# A Nanobody on a Toxin's Strand and Tryptophan Patch

The surface that this binder covers is a mostly nonpolar patch, built from the end of a helix, the strand that follows it and parts of neighboring strands and loops. It belongs to the toxin component of a toxin-antitoxin system from Actinomycetota. In such systems the antitoxin normally holds the toxin in check. The binder is a nanobody, a single antibody domain that reaches its target mainly through three loops, CDR1, CDR2 and CDR3.

Target sequence: MASERVFVLDQVPQRHPNVTKDDAATAWNHCLACTPAFDKDPDRYIAIGIDGKGRYVELVVIRKPGGLWLVIHAQTPPEQDIKRRLGFGRGN

Starting nanobody: QVQLVESGGGSVQAGGSLRLSCAASGVTSSIKNMGWFRQAPGKQREFVAAIFLKTGITYYADSVKGRFTITRDNAKNTMYLQMDSLKPEDTAVYYCNAFGPSPDYPPPQYWGQGTQVTVSS

The predicted pose of the binder on its target:
Amino acid sequence: MASERVFVLDQVPQRHPNVTKDDAATAWNHCLACTPAFDKDPDRYIAIGIDGKGRYVELVVIRKPGGLWLVIHAQTPPEQDIKRRLGFGRGN
Amino acid sequence: QVQLVESGGGSVQAGGSLRLSCAASGVTSSIKNMGWFRQAPGKQREFVAAIFLKTGITYYADSVKGRFTITRDNAKNTMYLQMDSLKPEDTAVYYCNAFGPSPDYPPPQYWGQGTQVTVSS
Repeated sequence: MASERVFVLDQVPQRHPNVTKDDAATAWNHCLACTPAFDKDPDRYIAIGIDGKGRYVELVVIRKPGGLWLVIHAQTPPEQDIKRRLGFGRGN
Repeated sequence: QVQLVESGGGSVQAGGSLRLSCAASGVTSSIKNMGWFRQAPGKQREFVAAIFLKTGITYYADSVKGRFTITRDNAKNTMYLQMDSLKPEDTAVYYCNAFGPSPDYPPPQYWGQGTQVTVSS
């Protein structure tokens, strides 16, 4: 059923140790909102998903050939600007 | 491919209730979650609620928690949003949303065309 694959770069937990590779992959597989990150880069997306610990996780992913999603950034909590762009800001 | 069609929008007095429906068709076995976003004039689209289809787990924006209930009909690919204790600030176009694998460049999500909800004081 799942033809989609997820690979998380080592830099993710290196830059944000509170988000493991498993946390990031889970959050992507439980994505709630996703939009292109930049007009000029059709393969890059920003997203918010929920990890196995119930946390909202901000993600940056790249779509690669062969049904692969490459997670290049993950952090929790999401930055306020990212929350607003994806519709998770309070009372906007 | 997945198509989403919303219905149930309308006008209501503050304190009233409405029930929105979202019917999904197409390759629906790939859908992981369904949910609702809304957009008021001049504002950015905001998250309202979501339900994960395998687990039944739900999530709500703080602004609607306790007033809105998202459910799904197990026999149909239809999701509902029961909206109670409606306030003027709930006035918006409500969009149904679904997540699942995408065969193309677009994000792995699908959107309906929206249904208008208007709450008068």

Both chains are numbered sequentially from their first residue. The structures were modelled, and whether a change helped, hurt or made no difference to binding was likewise computed, not measured.

In the starting model, the nanobody's F99, P107, P108 and Q109, all in CDR3, lay against the target's C31, A33, C34, Y45 and W69. F52 and Y59 in CDR2 covered the target's H30, L32 and I50, while the framework residues F37 and F47 met F88. Much of the target's offering here is greasy or aromatic, with edges of exposed backbone that can take hydrogen bonds. Charged residues, E4 and D43, were also within reach. Each mutant below carried one or more changes to the baseline, meaning the best design so far.

## CDR3 against E4 and the C31 to C34 segment

The first mutant was S102D. S102 sat in CDR3 and made only slight contact with the target's R63. The change swapped a small polar side chain for a negatively charged one. The mutant ranked better than the starting design in the predictions and became the baseline. In its model, the backbone of D102 hydrogen-bonded to E4, and the neighboring P103 packed against E4 as well. The acidic side chain also lay near E4, which has the same charge, so the gain probably owed more to the new backbone and proline contacts than to the charge.

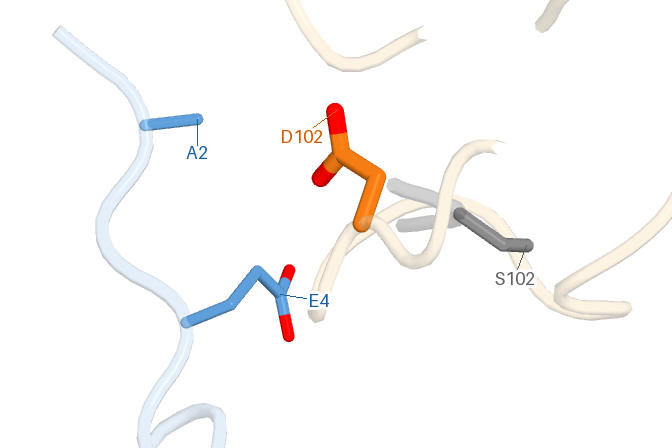
S102D, with the old side chain in gray, the new one in orange and the target's A2 and E4 in blue. Dashes in these pictures mark polar contacts in a single prediction; some don't hold up in repeat predictions, and the text doesn't count them.

Q109M came next. The side chain of Q109, near the end of CDR3, hydrogen-bonded to the backbone of the target's L32 and C34 and packed on A33 and C34. Methionine is similar in length but cannot make those hydrogen bonds. This change was predicted to boost binding, and the mutant was carried forward as the baseline. M109 kept the packing on A33 and C34. Elsewhere, the binder's K32 formed a salt bridge with E4, and N97 gained a hydrogen bond to the backbone of L32, while D102 no longer crowded E4 and P103 lost its contact there. A nonpolar side chain probably suits this nonpolar spot well enough to repay the lost hydrogen bonds.

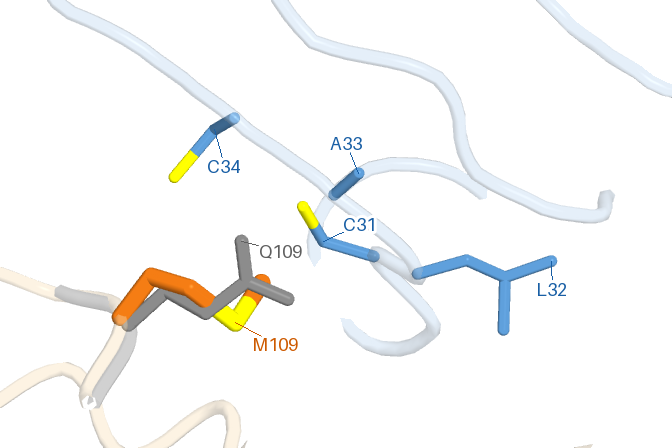
Q109M beside the target's C31, L32, A33 and C34.

F99L trimmed an aromatic ring in CDR3 to a smaller, branched side chain. F99 packed on the target's W28, N29 and C31. Predicted affinity was far lower, and the baseline was kept. L99 held on to C31 alone, and the whole binder shifted in its pose. The K32 salt bridge and the N97 hydrogen bond were lost, although P106 and P107 picked up contacts with Y45 and C34. Leucine has no flat ring to set against W28, which may be why the contact was not held.

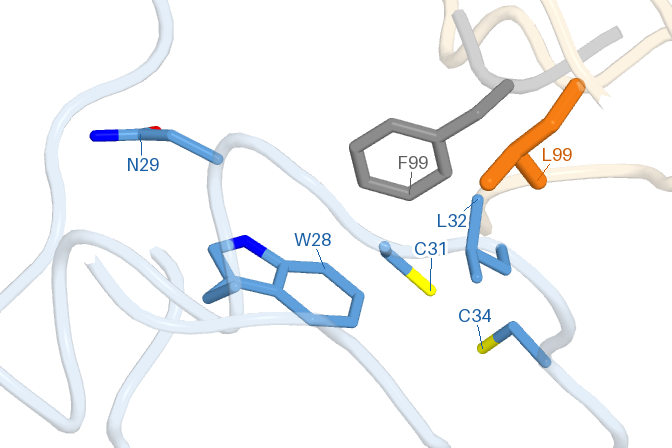
F99L beside the target's W28, N29, C31, L32 and C34.

F99V put a still smaller side chain at the same position, where the baseline's phenylalanine covered W28, N29 and C31. The mutant scored below the baseline, by a plain margin but a less severe one than F99L, and was set aside. V99 touched only C31. P101 now packed on W28, its backbone hydrogen-bonded to W69, and P103 reached L68, but the N97 hydrogen bond to L32 disappeared. The new proline contacts may have softened the loss of the ring without making up for it.

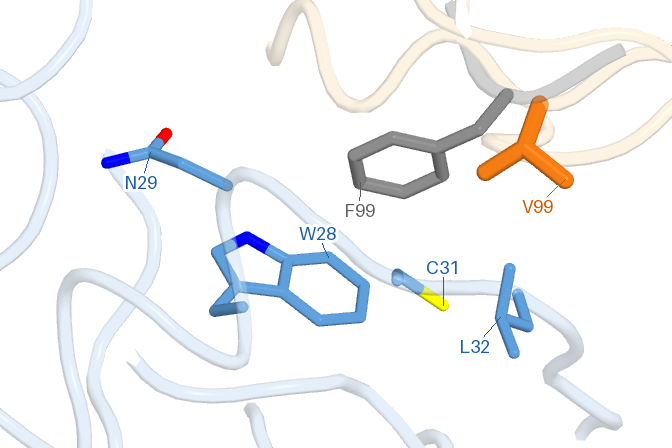
F99V beside the target's W28, N29, C31 and L32.

## CDR2 over H30 and L32

F52W replaced one aromatic side chain in CDR2 with a larger one. F52 packed on the target's H30 and L32. The mutant ranked about level with the baseline, which was left unchanged. W52 packed on the same two residues, so the extra size appears to have found nothing new to touch.

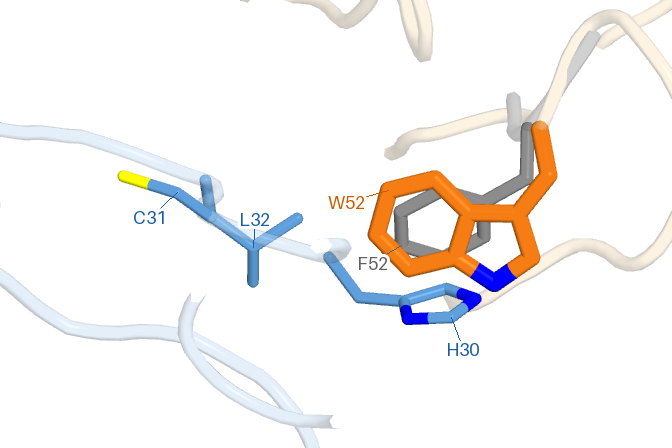
F52W beside the target's H30, C31 and L32.

## Along CDR3 toward R63 and Y45

D102G removed the whole side chain at a position changed earlier. By this stage D102 no longer bonded to E4 and only grazed R63. Predicted binding was essentially unchanged, and the baseline stayed in place. G102 made no lasting contact with the target; Y105 took up packing on R63 as P106 gave it up. With so little contact to lose, the aspartate side chain was probably contributing little in this version of the interface.

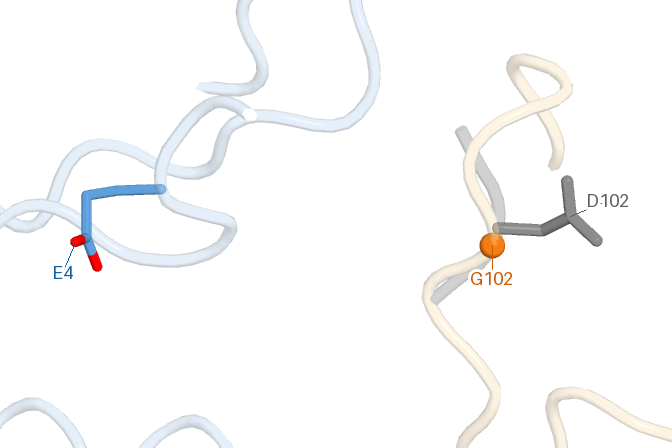
D102G beside the target's E4.

M109W exchanged a flexible, nonpolar side chain for a bulky aromatic one. M109 packed on A33 and C34. The mutant was a far poorer predicted binder, and the baseline was retained. W109 actually touched more of the target, reaching C31, L32, A33 and C34. The costs appeared around it: F37 lost F88, F47 lost L32, and N97 lost its hydrogen bond to the backbone of L32. The larger side chain probably fit only at the expense of its neighbors.

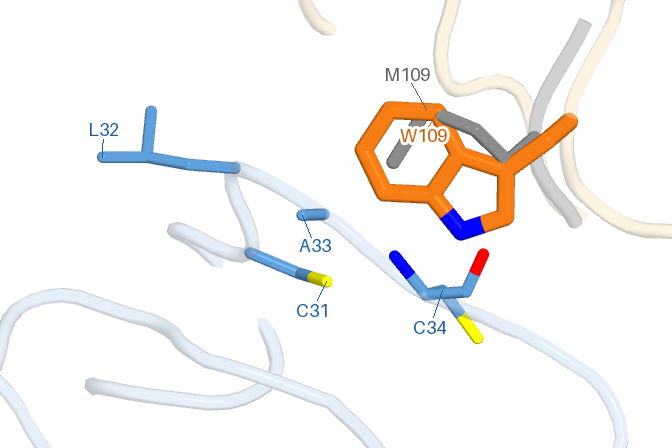
M109W beside the target's C31, L32, A33 and C34.

P106Q traded a rigid proline for a flexible, polar side chain. P106 packed on R63, and its backbone hydrogen-bonded to Y45. The change was predicted to diminish binding greatly, so it was not adopted. Q106 still hydrogen-bonded to Y45 but no longer packed on R63, and the distant salt bridge between K32 and E4 was gone. Glutamine's greater flexibility may have made the loop harder to hold in place.

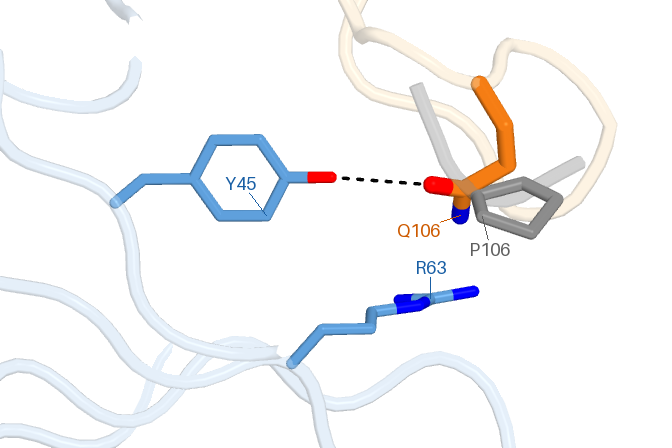
P106Q beside the target's Y45 and R63.

## CDR1 near the target's first residue

S29W placed a large aromatic side chain in CDR1, where S29 had barely brushed the target's M1. The mutant scored about the same as the baseline, which carried on. W29 made no lasting contact, and P101 lost its packing on E4. This spot probably lies too loosely against the target for size alone to help.

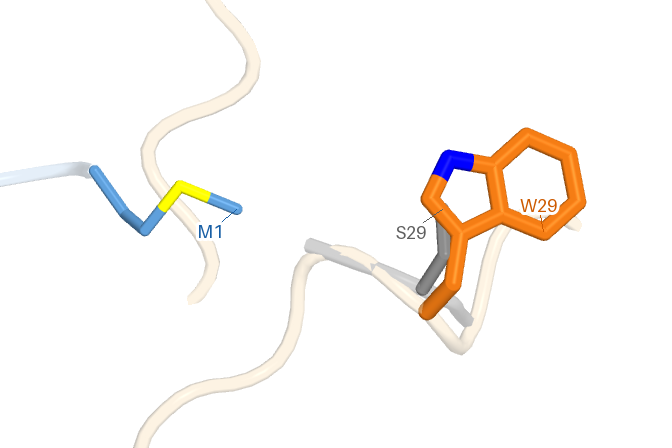
S29W beside the target's M1.

## F99, CDR1 and the middle of CDR3

F99D set a negative charge where the phenylalanine ring packed on W28, N29 and C31. The mutant ranked far worse, and the baseline remained. The modelling did not settle on a trustworthy placement for it, so its contacts cannot be read. A charged side chain is a poor replacement for a ring resting on tryptophan, which is the likely reason.

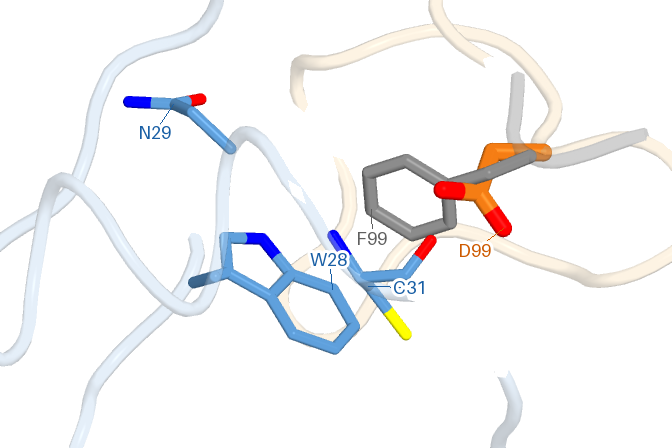
F99D, laid onto the earlier design's pose, beside the target's W28, N29 and C31.

K32H/F52N/P103T altered three residues together. K32, in CDR1, formed a salt bridge with E4 and packed on N29; F52 packed on H30 and L32; and the backbone of P103 hydrogen-bonded to R63. The triple mutant's predicted affinity was far lower, and it was dropped. No reliable pose emerged, so the damage cannot be assigned to any one change. Swapping F52 for a small polar side chain would be expected to cost nonpolar packing, but that remains a guess.

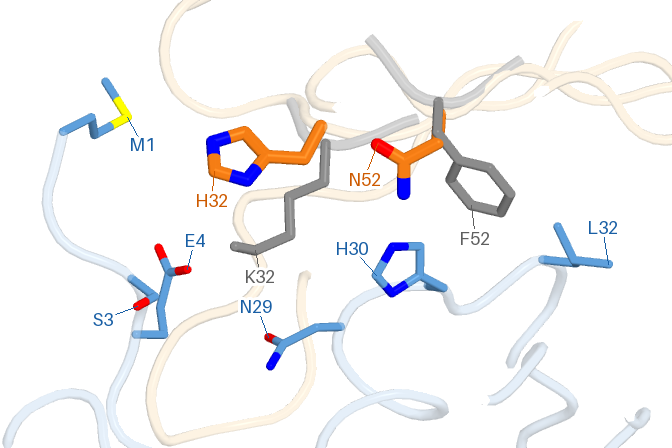
K32H and F52N, laid onto the earlier design's pose, beside the target's M1, S3, E4, N29, H30 and L32.

P101Y put a large aromatic side chain in place of a compact proline. P101 packed on E4 and W69. The mutant scored below the baseline, which was kept. Y101 touched the same two residues, so the direct contacts do not explain the drop. The one recorded loss was the hydrogen bond from N97 to the backbone of L32, perhaps disturbed by the added bulk.

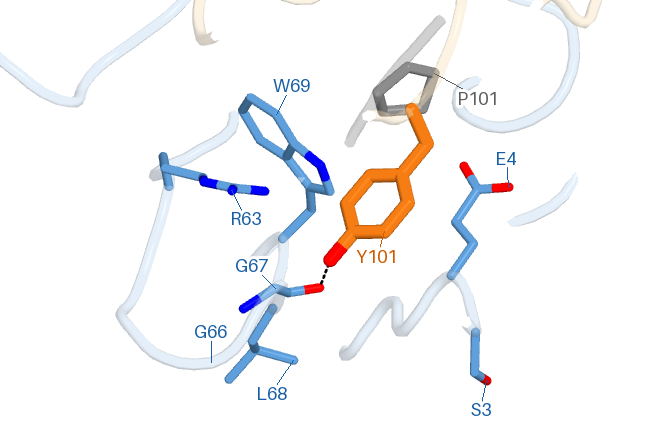
P101Y beside the target's S3, E4, R63, G66, G67, L68 and W69.

N33D/D104S/P108I again combined three changes. The side chain of N33, in CDR1, hydrogen-bonded to the backbone of C31; D104 only grazed R63; and P108 packed on W28, C34, Y45 and W69. This was a far poorer predicted binder, and the baseline stood. With no dependable pose, the three effects cannot be separated. N33 and P108 had the most contact to lose, yet neither was tested alone here.

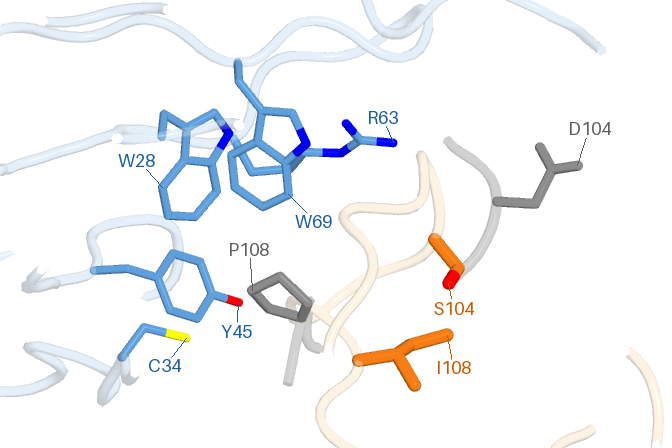
P108I and D104S beside the target's W28, C34, Y45, R63 and W69.

## CDR2 and its neighbors

F52T/Y59W/Y105M reworked two CDR2 positions and one in CDR3. F52 packed on H30 and L32, Y59 packed on I50, and Y105 barely met R63. The mutant ranked better than the baseline and replaced it. W59 now packed on H30, L32 and I50, covering the two residues that F52 had served, while T52 only skimmed H30 and M105 had no lasting contact. N33 added a hydrogen bond to the backbone of N29 and packed on H30, and F37 reached L32. The K32 salt bridge and the packing of P101 on E4 were lost. The broad tryptophan ring is a plausible source of the gain, but the three changes were never separated.

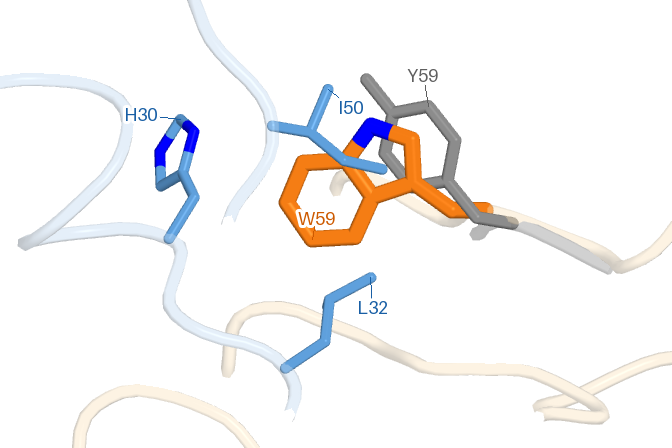
Y59W beside the target's H30, L32 and I50.

## The CDR3 turn near G66 and G67

D104H changed an acidic side chain that made only faint contact with the target's G66 and G67. The mutant was predicted to bind far less well, and the baseline was preserved. H104 made no lasting contact, and the binder's pose shifted. The backbone hydrogen bond from P101 to W69 was lost, along with the packing of P103 on L68 and W69. Those losses fit the result, but the contacts do not show why this change caused them.

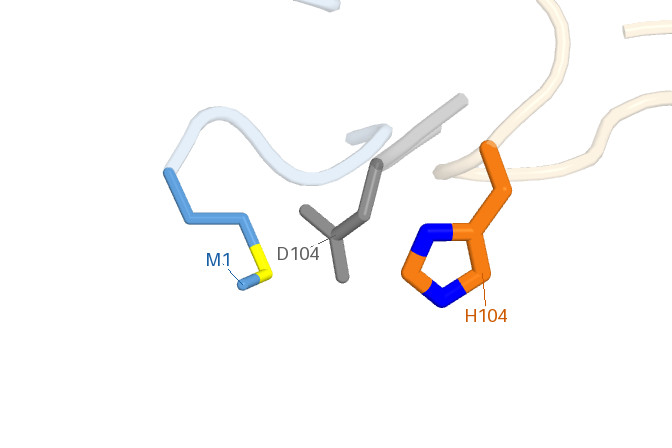
D104H, with the old binder laid onto the new pose, beside the target's M1.

T52N/D104P/P106K changed one CDR2 residue and two in CDR3. T52 hardly touched H30, D104 hardly touched G66 and G67, and P106 packed on R63. Predicted affinity fell far below the baseline's, and the mutant was discarded. It gave no confident placement. A lysine near R63 would bring two positive charges together, which may have contributed, though the other two changes cloud the picture.

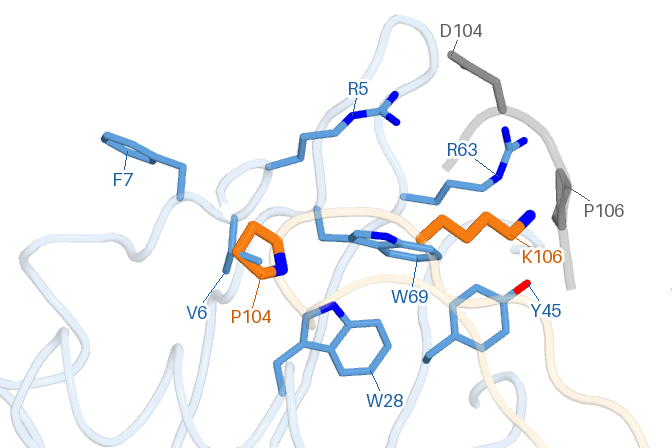
P106K and D104P, laid onto the earlier design's pose, beside the target's R5, V6, F7, W28, Y45, R63 and W69.

## CDR1 and CDR3 around W28

N33G/F99W/P101V touched three well-used positions. N33 hydrogen-bonded to the backbone of N29 and C31 and packed on H30; F99 packed on W28, N29 and C31; and P101 packed on W28 and W69, with a backbone hydrogen bond to W69. The mutant ranked far worse, leaving the baseline as it was. Its pose could not be trusted. Glycine has no side chain to replace the hydrogen bonds of N33, a likely cost, but the share due to each change is unknown.

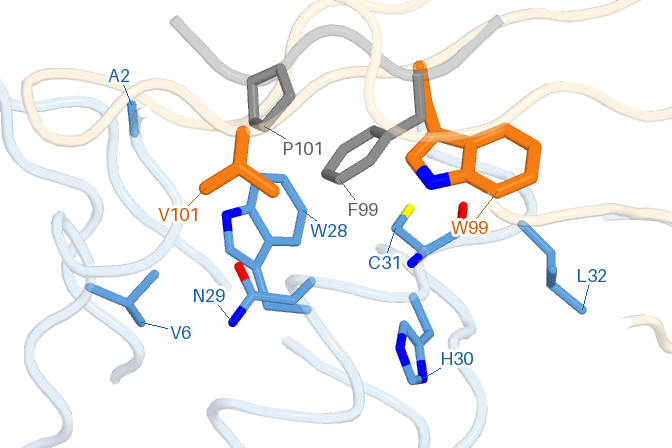
F99W and P101V, laid onto the earlier design's pose, beside the target's A2, V6, W28, N29, H30, C31 and L32.

F99M set a flexible, nonpolar side chain where the ring of F99 packed on W28, N29 and C31. It was a far poorer predicted binder, and the baseline was not replaced. M99 packed on C31 and A33 but lost W28 and N29. Being nonpolar was evidently not enough in the predictions; the flat aromatic ring probably matters too.

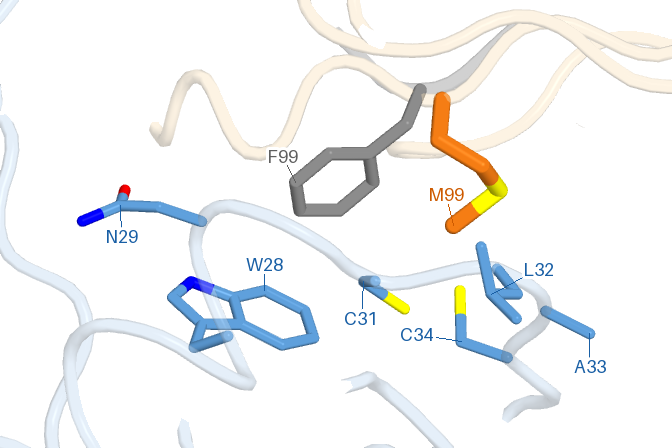
F99M beside the target's W28, N29, C31, L32, A33 and C34.

## The complete interface

The best design overall was therefore the F52T/Y59W/Y105M mutant, which also carried S102D and Q109M. It ranked far better than the starting nanobody, and its modelled interface was confident.

Final nanobody: QVQLVESGGGSVQAGGSLRLSCAASGVTSSIKNMGWFRQAPGKQREFVAAITLKTGITWYADSVKGRFTITRDNAKNTMYLQMDSLKPEDTAVYYCNAFGPDPDMPPPMYWGQGTQVTVSS

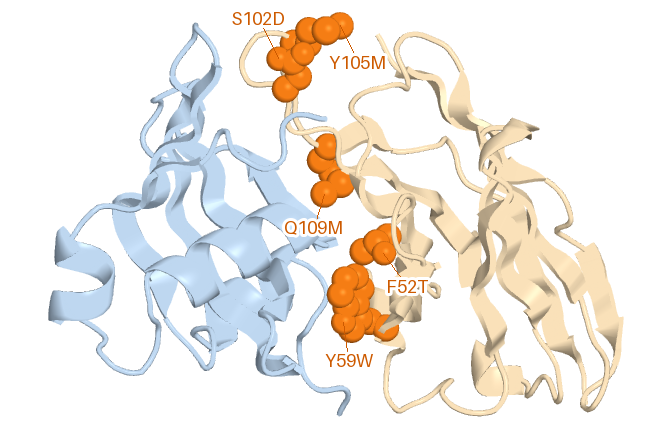
The whole final complex, with the target in pale blue, the binder in pale orange and the side chains that differ from the start as orange spheres.

## What this target wants from a binder

The predictions favor an aromatic ring at position 99, set against the target's W28, N29 and C31. Leucine, valine, methionine and aspartate each ranked worse there on their own; tryptophan was tried only alongside other changes and remains an open question. At 109, against A33 and C34, they favor a slender nonpolar side chain: methionine ranked above glutamine, and tryptophan fell far below methionine.

In CDR2, an aromatic side chain should cover H30 and L32. Phenylalanine and tryptophan were equivalent at 52, and threonine was acceptable there when tryptophan at 59 took over the coverage, though that gain was shared with Y105M.

Compact prolines suit the CDR3 stretch facing R63, Y45 and W69. Tyrosine at 101 and glutamine at 106 each ranked worse alone. The prolines at 103 and 108 are best kept too, but the evidence comes only from combined changes. D104 is worth keeping despite its faint contacts, since histidine alone was far worse. Position 102 is more forgiving: aspartate improved on serine, yet glycine later matched aspartate. Position 29 gained nothing from size.

Polar side chains earn their place where they meet exposed backbone. N33 did so at N29 and C31, and N97 at L32. The N97 bond was missing in several mutants that ranked worse, although N97 itself was never changed. The salt bridge from K32 to E4 seems dispensable, because the best design lacked it. What to avoid, then, is charge or lost aromaticity at 99, excess bulk at 101 and 109, and any change that disturbs the prolines or the backbone hydrogen bonds around them.